Designing a minibinder against TsaE

The target was the tRNA threonylcarbamoyladenosine biosynthesis protein TsaE from Robiginitalea biformata.

Target sequence: MKSLDYSLSQIGEAARFILDNAHSKIVCFKGDLGAGKTTLIKEICTILEIEGQVQSPTFGIANEYTLMDSGESIFHLDCYRINCSEEALDFGIEEYLNNGKYVFIEWPDIVDSLLPEMRTEIVILLLNHESRRLTLKNFNT

Starting minibinder: NLLLERFREQSPEAREEILSLIERVRELQERILDGDPEAKEEFLEVEQELREVYRSHYHEAKAVLKYGSPEEREVARELYEFLKREHEAVS

This is the structural model for those sequences.
Amino acid sequence: MKSLDYSLSQIGEAARFILDNAHSKIVCFKGDLGAGKTTLIKEICTILEIEGQVQSPTFGIANEYTLMDSGESIFHLDCYRINCSEEALDFGIEEYLNNGKYVFIEWPDIVDSLLPEMRTEIVILLLNHESRRLTLKNFNT
Amino acid sequence: NLLLERFREQSPEAREEILSLIERVRELQERILDGDPEAKEEFLEVEQELREVYRSHYHEAKAVLKYGSPEEREVARELYEFLKREHEAVS
């Protein structure tokens, strides 16, 4: 388990820290509302040099982006609005998880039973108005 | 149909309710940072209420976007974009 304290101005360092230390491309983000999960994921996507977004029939639950260099997809799943794990099966979460591509998952608890044992978990704790602590744990690696 | 009629009546109130809950969540986060021992329990209750409200209106807007009249779809799109924007702002 590794940790990093960071400010919003250092969000690029936090994003690189995750990419350098994650042992899985399945990366789950936990933290209270307002912890900065989406902002951190967007910074990771910027470092990975995403080129554009593909439209998704999931109404914003699952977002697909294309990497500039390779044309490969990466996925950002936000489970905030789903009611149960069956709903995740309905939008095809298993295809995202079994693709070998990056999958960044916000609010993963409701789909925990569907997640592979080999994954990386990020917990973000708000320390004050401008700083956070992330903790990174690699599972079954 | 009843889902569409209910959605139209609730849309302005939904935005106001969501903004009020977001403000309450932020206020409670300030109190947590200031060391108030009671704020965390209330924050969790209000956050859960906000999540339930988001889920309800998200699912209603989704249905209207697929099956509603052009006028109803316009209202639903505005609510959907509001929900998306406000969730991103607090995430």

All structures and outcomes here came from computational prediction, and none was confirmed by experiment.

The first candidate made Lys40Met + Leu50Met + Tyr54Glu + Tyr58Trp in the binder's second helix. Lys40 had formed a salt bridge with target Asp32, and Leu50 had grazed target Leu33 and Tyr80. Tyr54 had rested on target Tyr80, and Tyr58 on target Phe59, Ile61 and Arg81. Predicted binding was far weaker, so the starting design remained the running best. The binder could not be placed reliably, leaving no contacts to explain the loss.

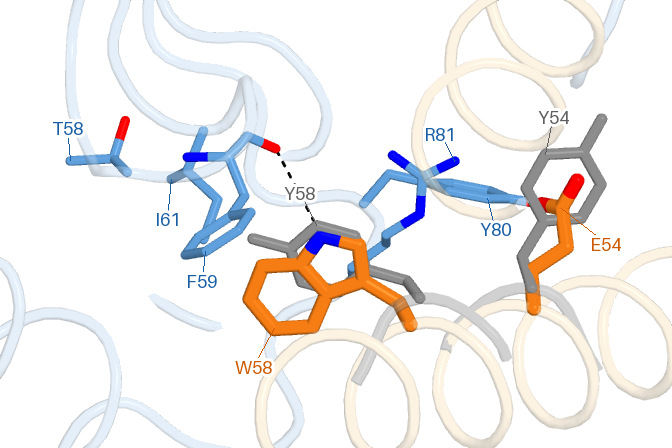
Tyr58Trp and Tyr54Glu near target Phe59, Ile61, Tyr80 and Arg81, with old side chains gray, new ones orange and target residues blue. Here and below, any dashes link polar atoms that lie close in one sampled model; a bond that most other predictions lack is treated as absent in the text.

Next came Tyr80Met + Val90Ile in the third helix. Binder Tyr80 had lain against target Phe59 and hydrogen-bonded to its backbone, while Val90 had touched target Leu33 and made a backbone hydrogen bond with target Gly34. The modelled interface improved greatly, making this the running best. Met80 kept only the nonpolar contact, Ile90 kept valine's contacts, and binder Arg77 and Glu81 also reached target Phe59. Flexible methionine may have let the helix settle around that ring, though isoleucine's extra bulk could also have helped.

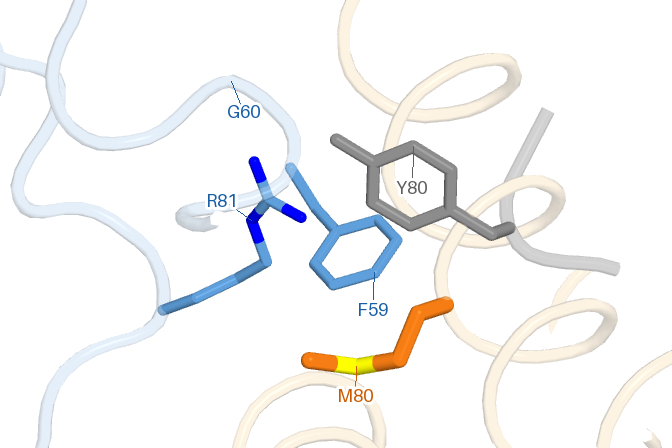
Tyr80Met beside target Phe59, Gly60 and Arg81.

Lys40Arg + Arg55Tyr changed the binder's salt-bridge partner for target Asp32 and an arginine that had touched target Arg81 and bonded to the backbone of target Ile82. Predicted affinity fell. Arg40 kept the bridge, and Tyr55 shifted toward target Ile82, Asn83 and Glu87. Binder Arg51 lost its bond to the backbone of target Cys79, so the new ring may have disturbed its neighbour.

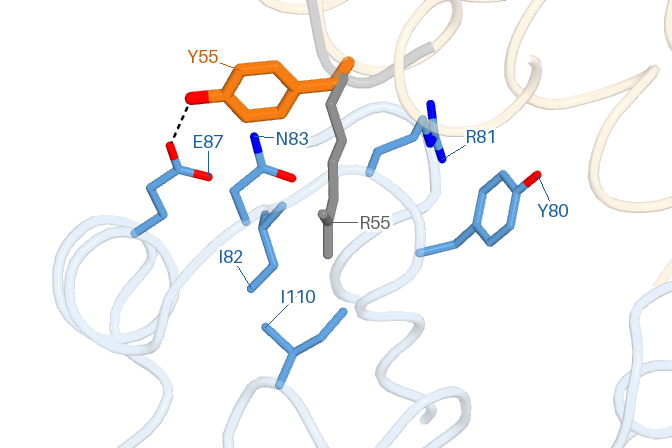
Arg55Tyr among target Arg81, Ile82, Asn83 and Glu87.

The following candidate carried Glu30Tyr + Phe43Tyr + Glu47Asp + Lys84Arg. Glu30 had bonded to target His129, Phe43 had leaned on target Asp32, and Lys84 on target Phe59 and Gly60. Glu47 had bonded to the backbone of target Leu33, close to the like charge of Asp32. This set was inferior by the score. The other replacements kept their partners, but Asp47 lost the backbone bond, probably for lack of reach, and binder Lys40 lost its salt bridge.

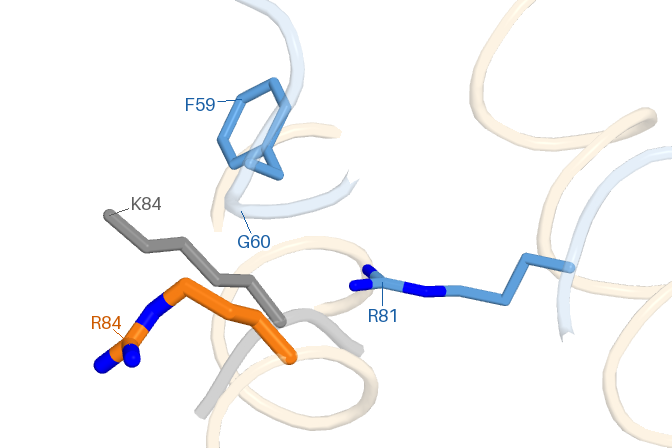
Lys84Arg next to target Phe59, Gly60 and Arg81.

Arg51Val replaced a binder arginine that had lain against target Tyr80 and hydrogen-bonded to the backbone of target Cys79 and Tyr80. Predicted affinity fell sharply. Valine still touched the ring, but its side chain cannot donate hydrogen bonds. Since it was the only mutation, those backbone bonds were probably an important anchor.

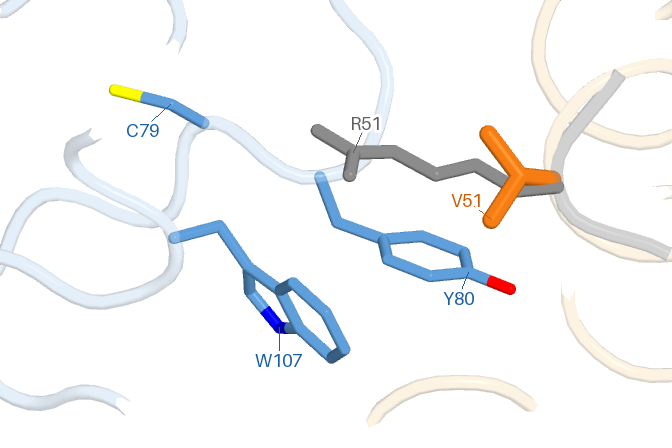
Arg51Val with target Cys79, Tyr80 and Trp107.

In His59Arg + Val64Thr + Leu65Met + Glu81Arg, the original histidine had bonded to target Asn83 and Glu87. Val64 had no lasting partner, while Leu65 and Glu81 had touched target Phe59. Predicted binding was essentially unchanged, and the running best stood. Arg59 held target Asn83 but not Glu87, and Met65 and Arg81 stayed on target Phe59, suggesting a roughly even trade.

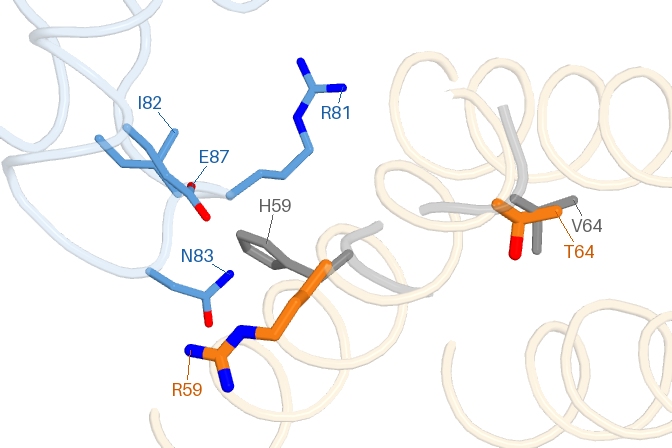
His59Arg and Val64Thr, shown with target Ile82, Asn83 and Glu87.

Gln29Leu, in the first helix, replaced a glutamine that had hydrogen-bonded to the backbone of target Leu33. The modelled interface improved, and the mutation joined the running best. Leu29 only brushed target Leu33, Gly34 and Leu126, but binder Val25 now met target Leu33 and binder His87 met target Trp107. A nonpolar side chain may have suited this greasy patch and let the helices seat more closely.

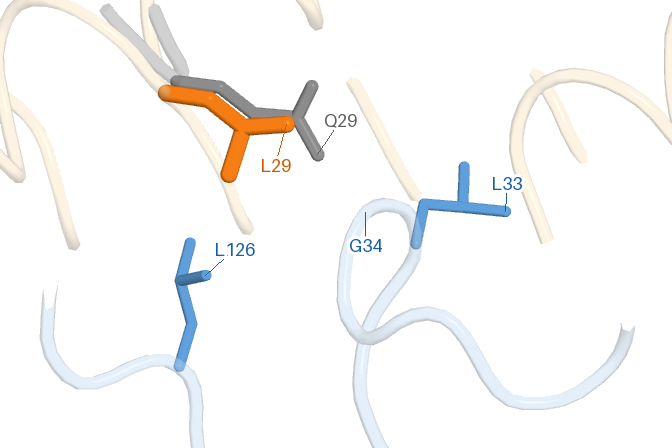
Gln29Leu near target Leu33, Gly34 and Leu126.

Glu47Gln + Ser56Arg neutralized the glutamate beside target Asp32 and changed a serine with no regular partner. Predicted affinity held about level, so neither was kept. Gln47 bonded to target Asp32 as well as the backbone of target Leu33, while Arg56 found nothing. Binder Ser91 lost hydrogen bonds to the target, which may have offset the relief of charge repulsion.

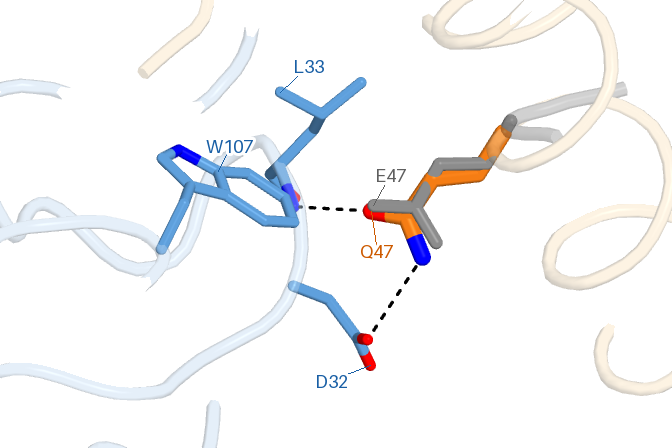
Glu47Gln with target Asp32, Leu33 and Trp107.

Asp34Gln + Glu88His altered acidic binder residues that had skimmed the target, Asp34 at His129 and Glu88 at Thr38 and Lys42. Predicted binding was weaker. Neither replacement held a contact, and binder His87 and Ser91 parted from target Trp107. Loose electrostatic attraction at the rim may have been useful, although such faint contacts make this uncertain.

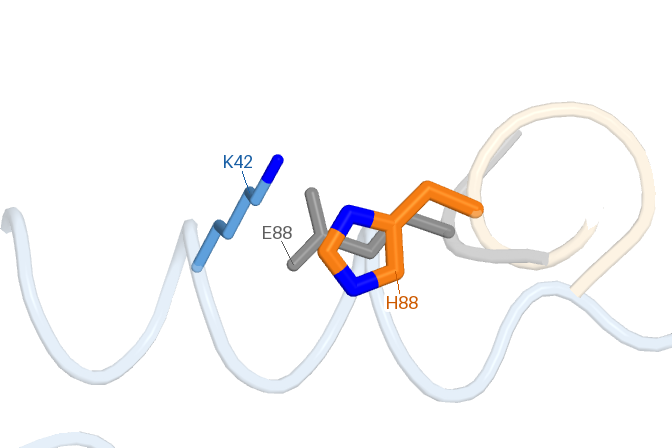
Glu88His near target Lys42.

Another candidate combined Glu47Gln + Tyr54Phe + His59Arg + Lys62Arg. Glu47 had still sat beside target Asp32, Tyr54 against target Tyr80 and Arg81, His59 against target Ile82, Asn83 and Glu87, and Lys62 just within reach of Glu87. It was superior by the score and became the running best. Gln47 bonded to target Asp32, Phe54 kept tyrosine's contacts, Arg59 bonded to target Asn83, and Arg62 formed salt bridges with target Glu87 and Asp90. Binder Arg51 also reached target Trp107. Better charge matching was a plausible cause, but no single mutation could be credited.

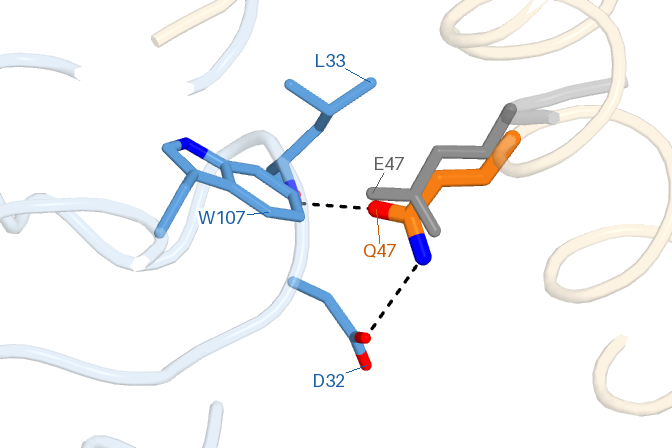
Glu47Gln facing target Asp32, Leu33 and Trp107.

Phe43Leu + Leu65Tyr exchanged the binder ring lying on target Asp32 and the leucine lying on target Phe59. The modelled interface deteriorated. Leu43 lost touch with the target, and Tyr65 only grazed Phe59. The first was perhaps too small for its place and the second too bulky or rigid.

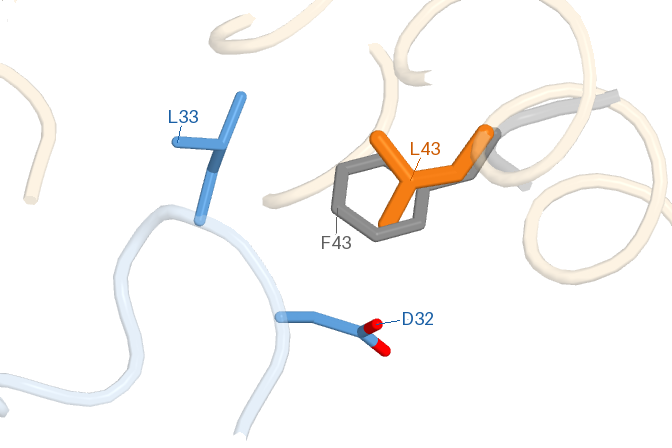
Phe43Leu near target Asp32 and Leu33.

Arg15Glu + Gln47Glu + Arg62Tyr + Leu65Met followed. Arg15 had no lasting contact, Gln47 had bonded to target Asp32 and Leu33, Arg62 had bridged to target Glu87 and Asp90, and Leu65 had met target Phe59. Predicted affinity dropped. Met65 kept its contact, but Glu47 lost its hydrogen bonds and Tyr62 made no contact. The binder had also become more negative, which may have counted against it opposite these acidic residues.

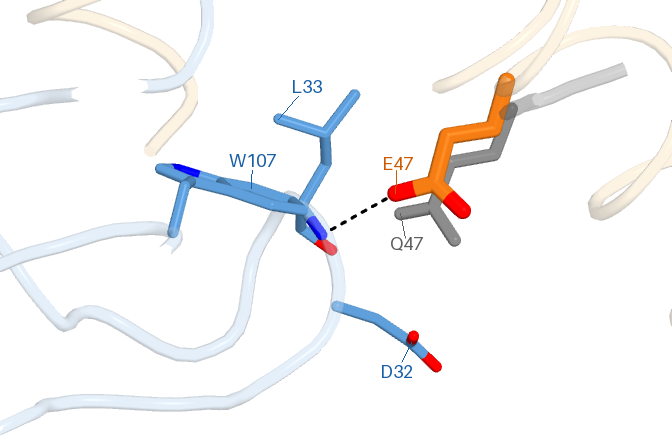
Gln47Glu beside target Asp32, Leu33 and Trp107.

Gln47Glu + Arg51Gln + Phe54Tyr + Arg59His restored three starting residues and shortened the arginine bonded to the backbone of target Cys79 and Tyr80. Gln47 had engaged target Asp32, Phe54 target Tyr80 and Arg81, and Arg59 target Asn83. The result was inferior by the score. Gln51 kept the bond to target Tyr80 but lost Cys79 and Trp107, and Glu47 again faced a like charge. Either change might have been responsible, as might the other reversions.

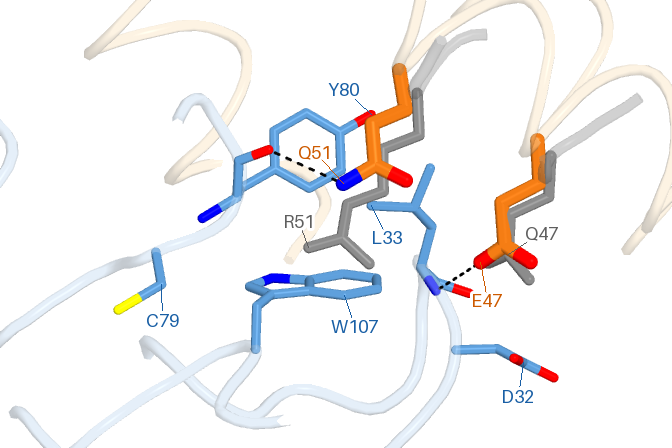
Gln47Glu and Arg51Gln with target Asp32, Leu33, Cys79, Tyr80 and Trp107.

Arg62Gly + Leu65Met + Met80His + Ala89Asp involved the arginine paired with target Glu87 and Asp90, the leucine and methionine against target Phe59, and an alanine with no partner. Predicted binding was much weaker. Gly62 lost the salt bridges, while Met65 and His80 still met target Phe59, with His80 also bonding to target Arg81. Glycine may have loosened the helix, or polar histidine may have suited the phenyl ring poorly.

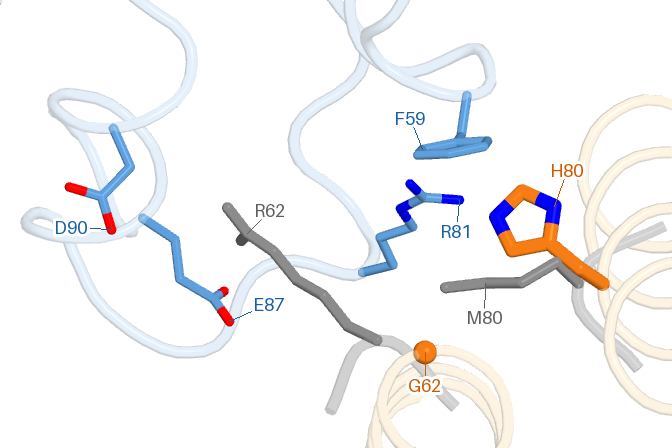
Met80His and Arg62Gly with target Phe59, Arg81, Glu87 and Asp90.

Arg62Asn changed only the binder arginine bridging to target Glu87 and Asp90. Predicted affinity hardly moved, and arginine stayed in the running best. Asn62 merely grazed target Glu87, so the salt bridges apparently added little, perhaps because water competes for such charges. Their loss alone was therefore unlikely to explain the tyrosine and glycine candidates.

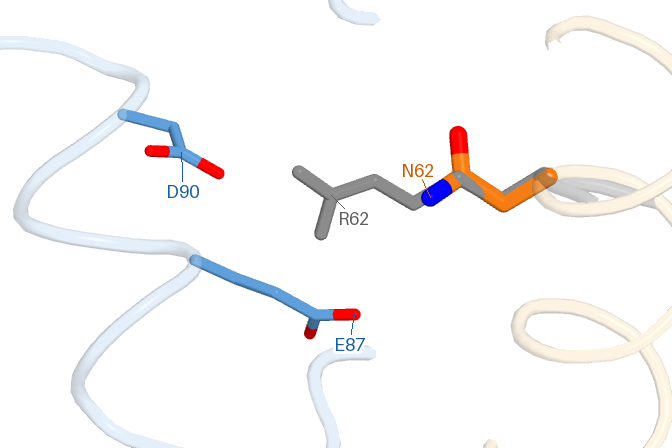
Arg62Asn opposite target Glu87 and Asp90.

Then came Leu29Ile + Arg59Lys + His87Tyr + Ile90Tyr. Leu29 had brushed the patch around target Leu33, Arg59 had bonded to target Asn83, His87 had bonded to target Asp78 while touching Tyr80, and Ile90 had rested on target Leu33. The modelled interface deteriorated. Tyr87 gained contacts with target Leu33 and Trp107, but Tyr90 left Leu33 and Lys59 lost its hydrogen bond. The larger rings may have crowded the end of the helix despite the added contacts.

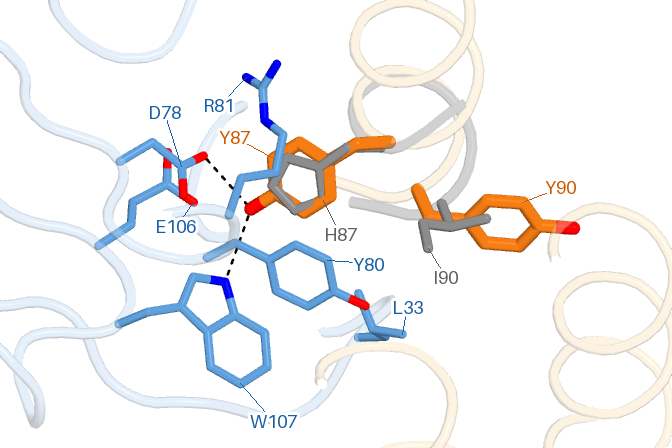
His87Tyr and Ile90Tyr among target Leu33, Asp78, Tyr80 and Trp107.

Leu33Val + Leu44His changed binder Leu33, which had touched target Asn128 and His129, and Leu44, which had skimmed target Asp32. By the score it was about equal to the running best and was not kept. Val33 retained those partners and added target Leu126, while His44 made no contact and binder Lys40 lost its salt bridge. The differences were apparently minor or cancelled out.

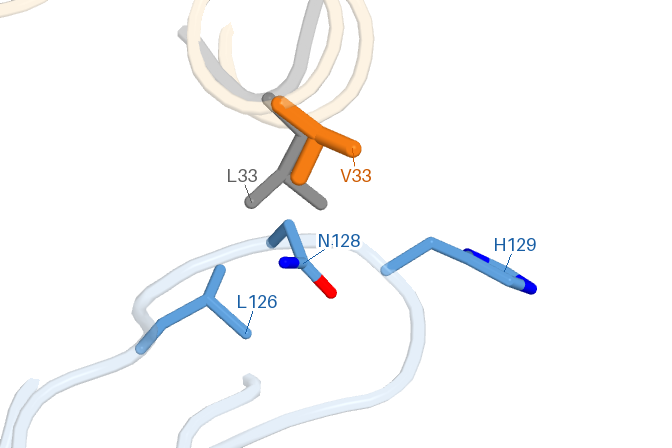
Binder Leu33Val against target Leu126, Asn128 and His129.

Leu33Met + Arg77Leu revisited the leucine against target Asn128 and His129, along with an arginine by then only grazing target Phe59. Predicted binding stayed much the same, leaving the running best in place. Met33 added target Leu126, and Leu77 settled against target Phe59. Binder position 33 thus seemed to accept nonpolar side chains of several sizes.

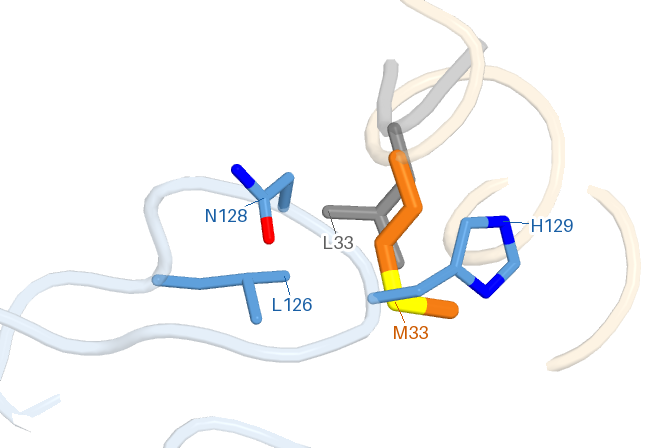
Binder Leu33Met against target Leu126, Asn128 and His129.

Arg51Trp + Leu83Asp replaced the arginine bonded to the backbone of target Cys79 and Tyr80, and a leucine lightly touching target Arg81. Predicted affinity fell steeply. Trp51 lay against target Tyr80 and Trp107 without the backbone bonds, and binder Lys40, Phe43 and Gln47 lost interactions with target Asp32. As with valine, ring contact seemed a poor substitute for those bonds, though the new charge of Asp83 may have contributed.

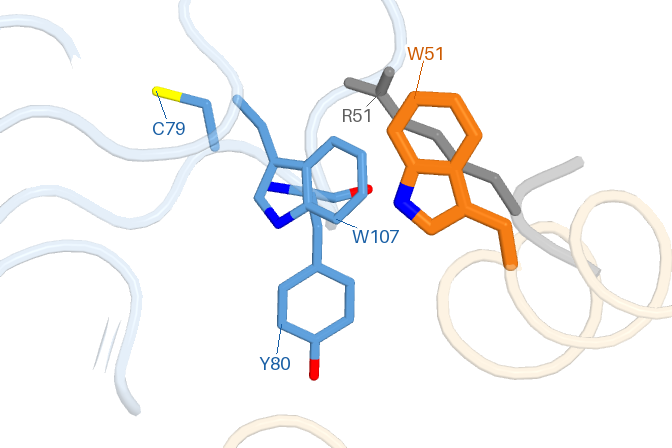
Arg51Trp with target Cys79, Tyr80 and Trp107.

The best design overall carried Gln29Leu + Glu47Gln + Tyr54Phe + His59Arg + Lys62Arg + Tyr80Met + Val90Ile. It was far superior to the start by the score, and its interface was predicted with confidence.

Final minibinder: NLLLERFREQSPEAREEILSLIERVRELLERILDGDPEAKEEFLEVQQELREVFRSHYREARAVLKYGSPEEREVARELMEFLKREHEAIS

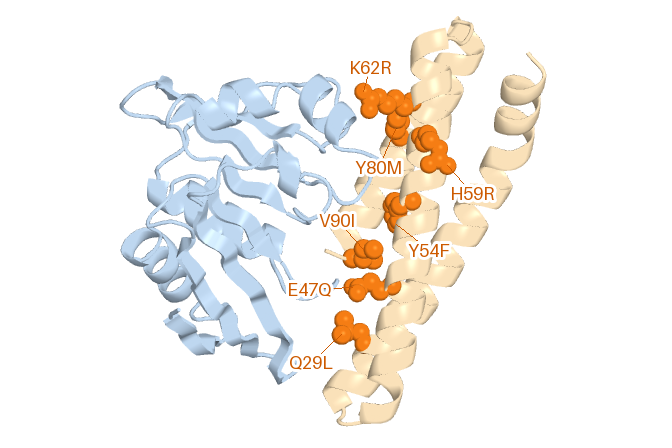
The final complex, with the target pale blue, the binder pale orange and side chains that differ from the start as orange spheres.

Against TsaE, the predictions most clearly favored arginine at binder position 51, long enough to lie along target Tyr80 and bond to the backbone there and at Cys79. Every candidate that replaced it was inferior. Around it, the best design used aromatic rings at binder positions 54 and 58 against target Arg81, Arg55 on the backbone of target Ile82, and His87 bonded to target Asp78.

The predictions also favored nonpolar side chains on the target's greasy patches: binder Met80 and Leu65 at target Phe59, and binder Leu29 and Ile90 near target Leu33. Target Asp32 was best served by binder Lys40, Phe43 and a neutral Gln47, although evidence for these came only from combined mutations. Binder position 33 was tolerant, and the salt bridges at position 62 were dispensable. The changes to avoid, by these predictions, were losing Arg51's backbone bonds and, less certainly, putting an acid back beside target Asp32 or adding bulky rings at binder positions 55, 65, 87 and 90.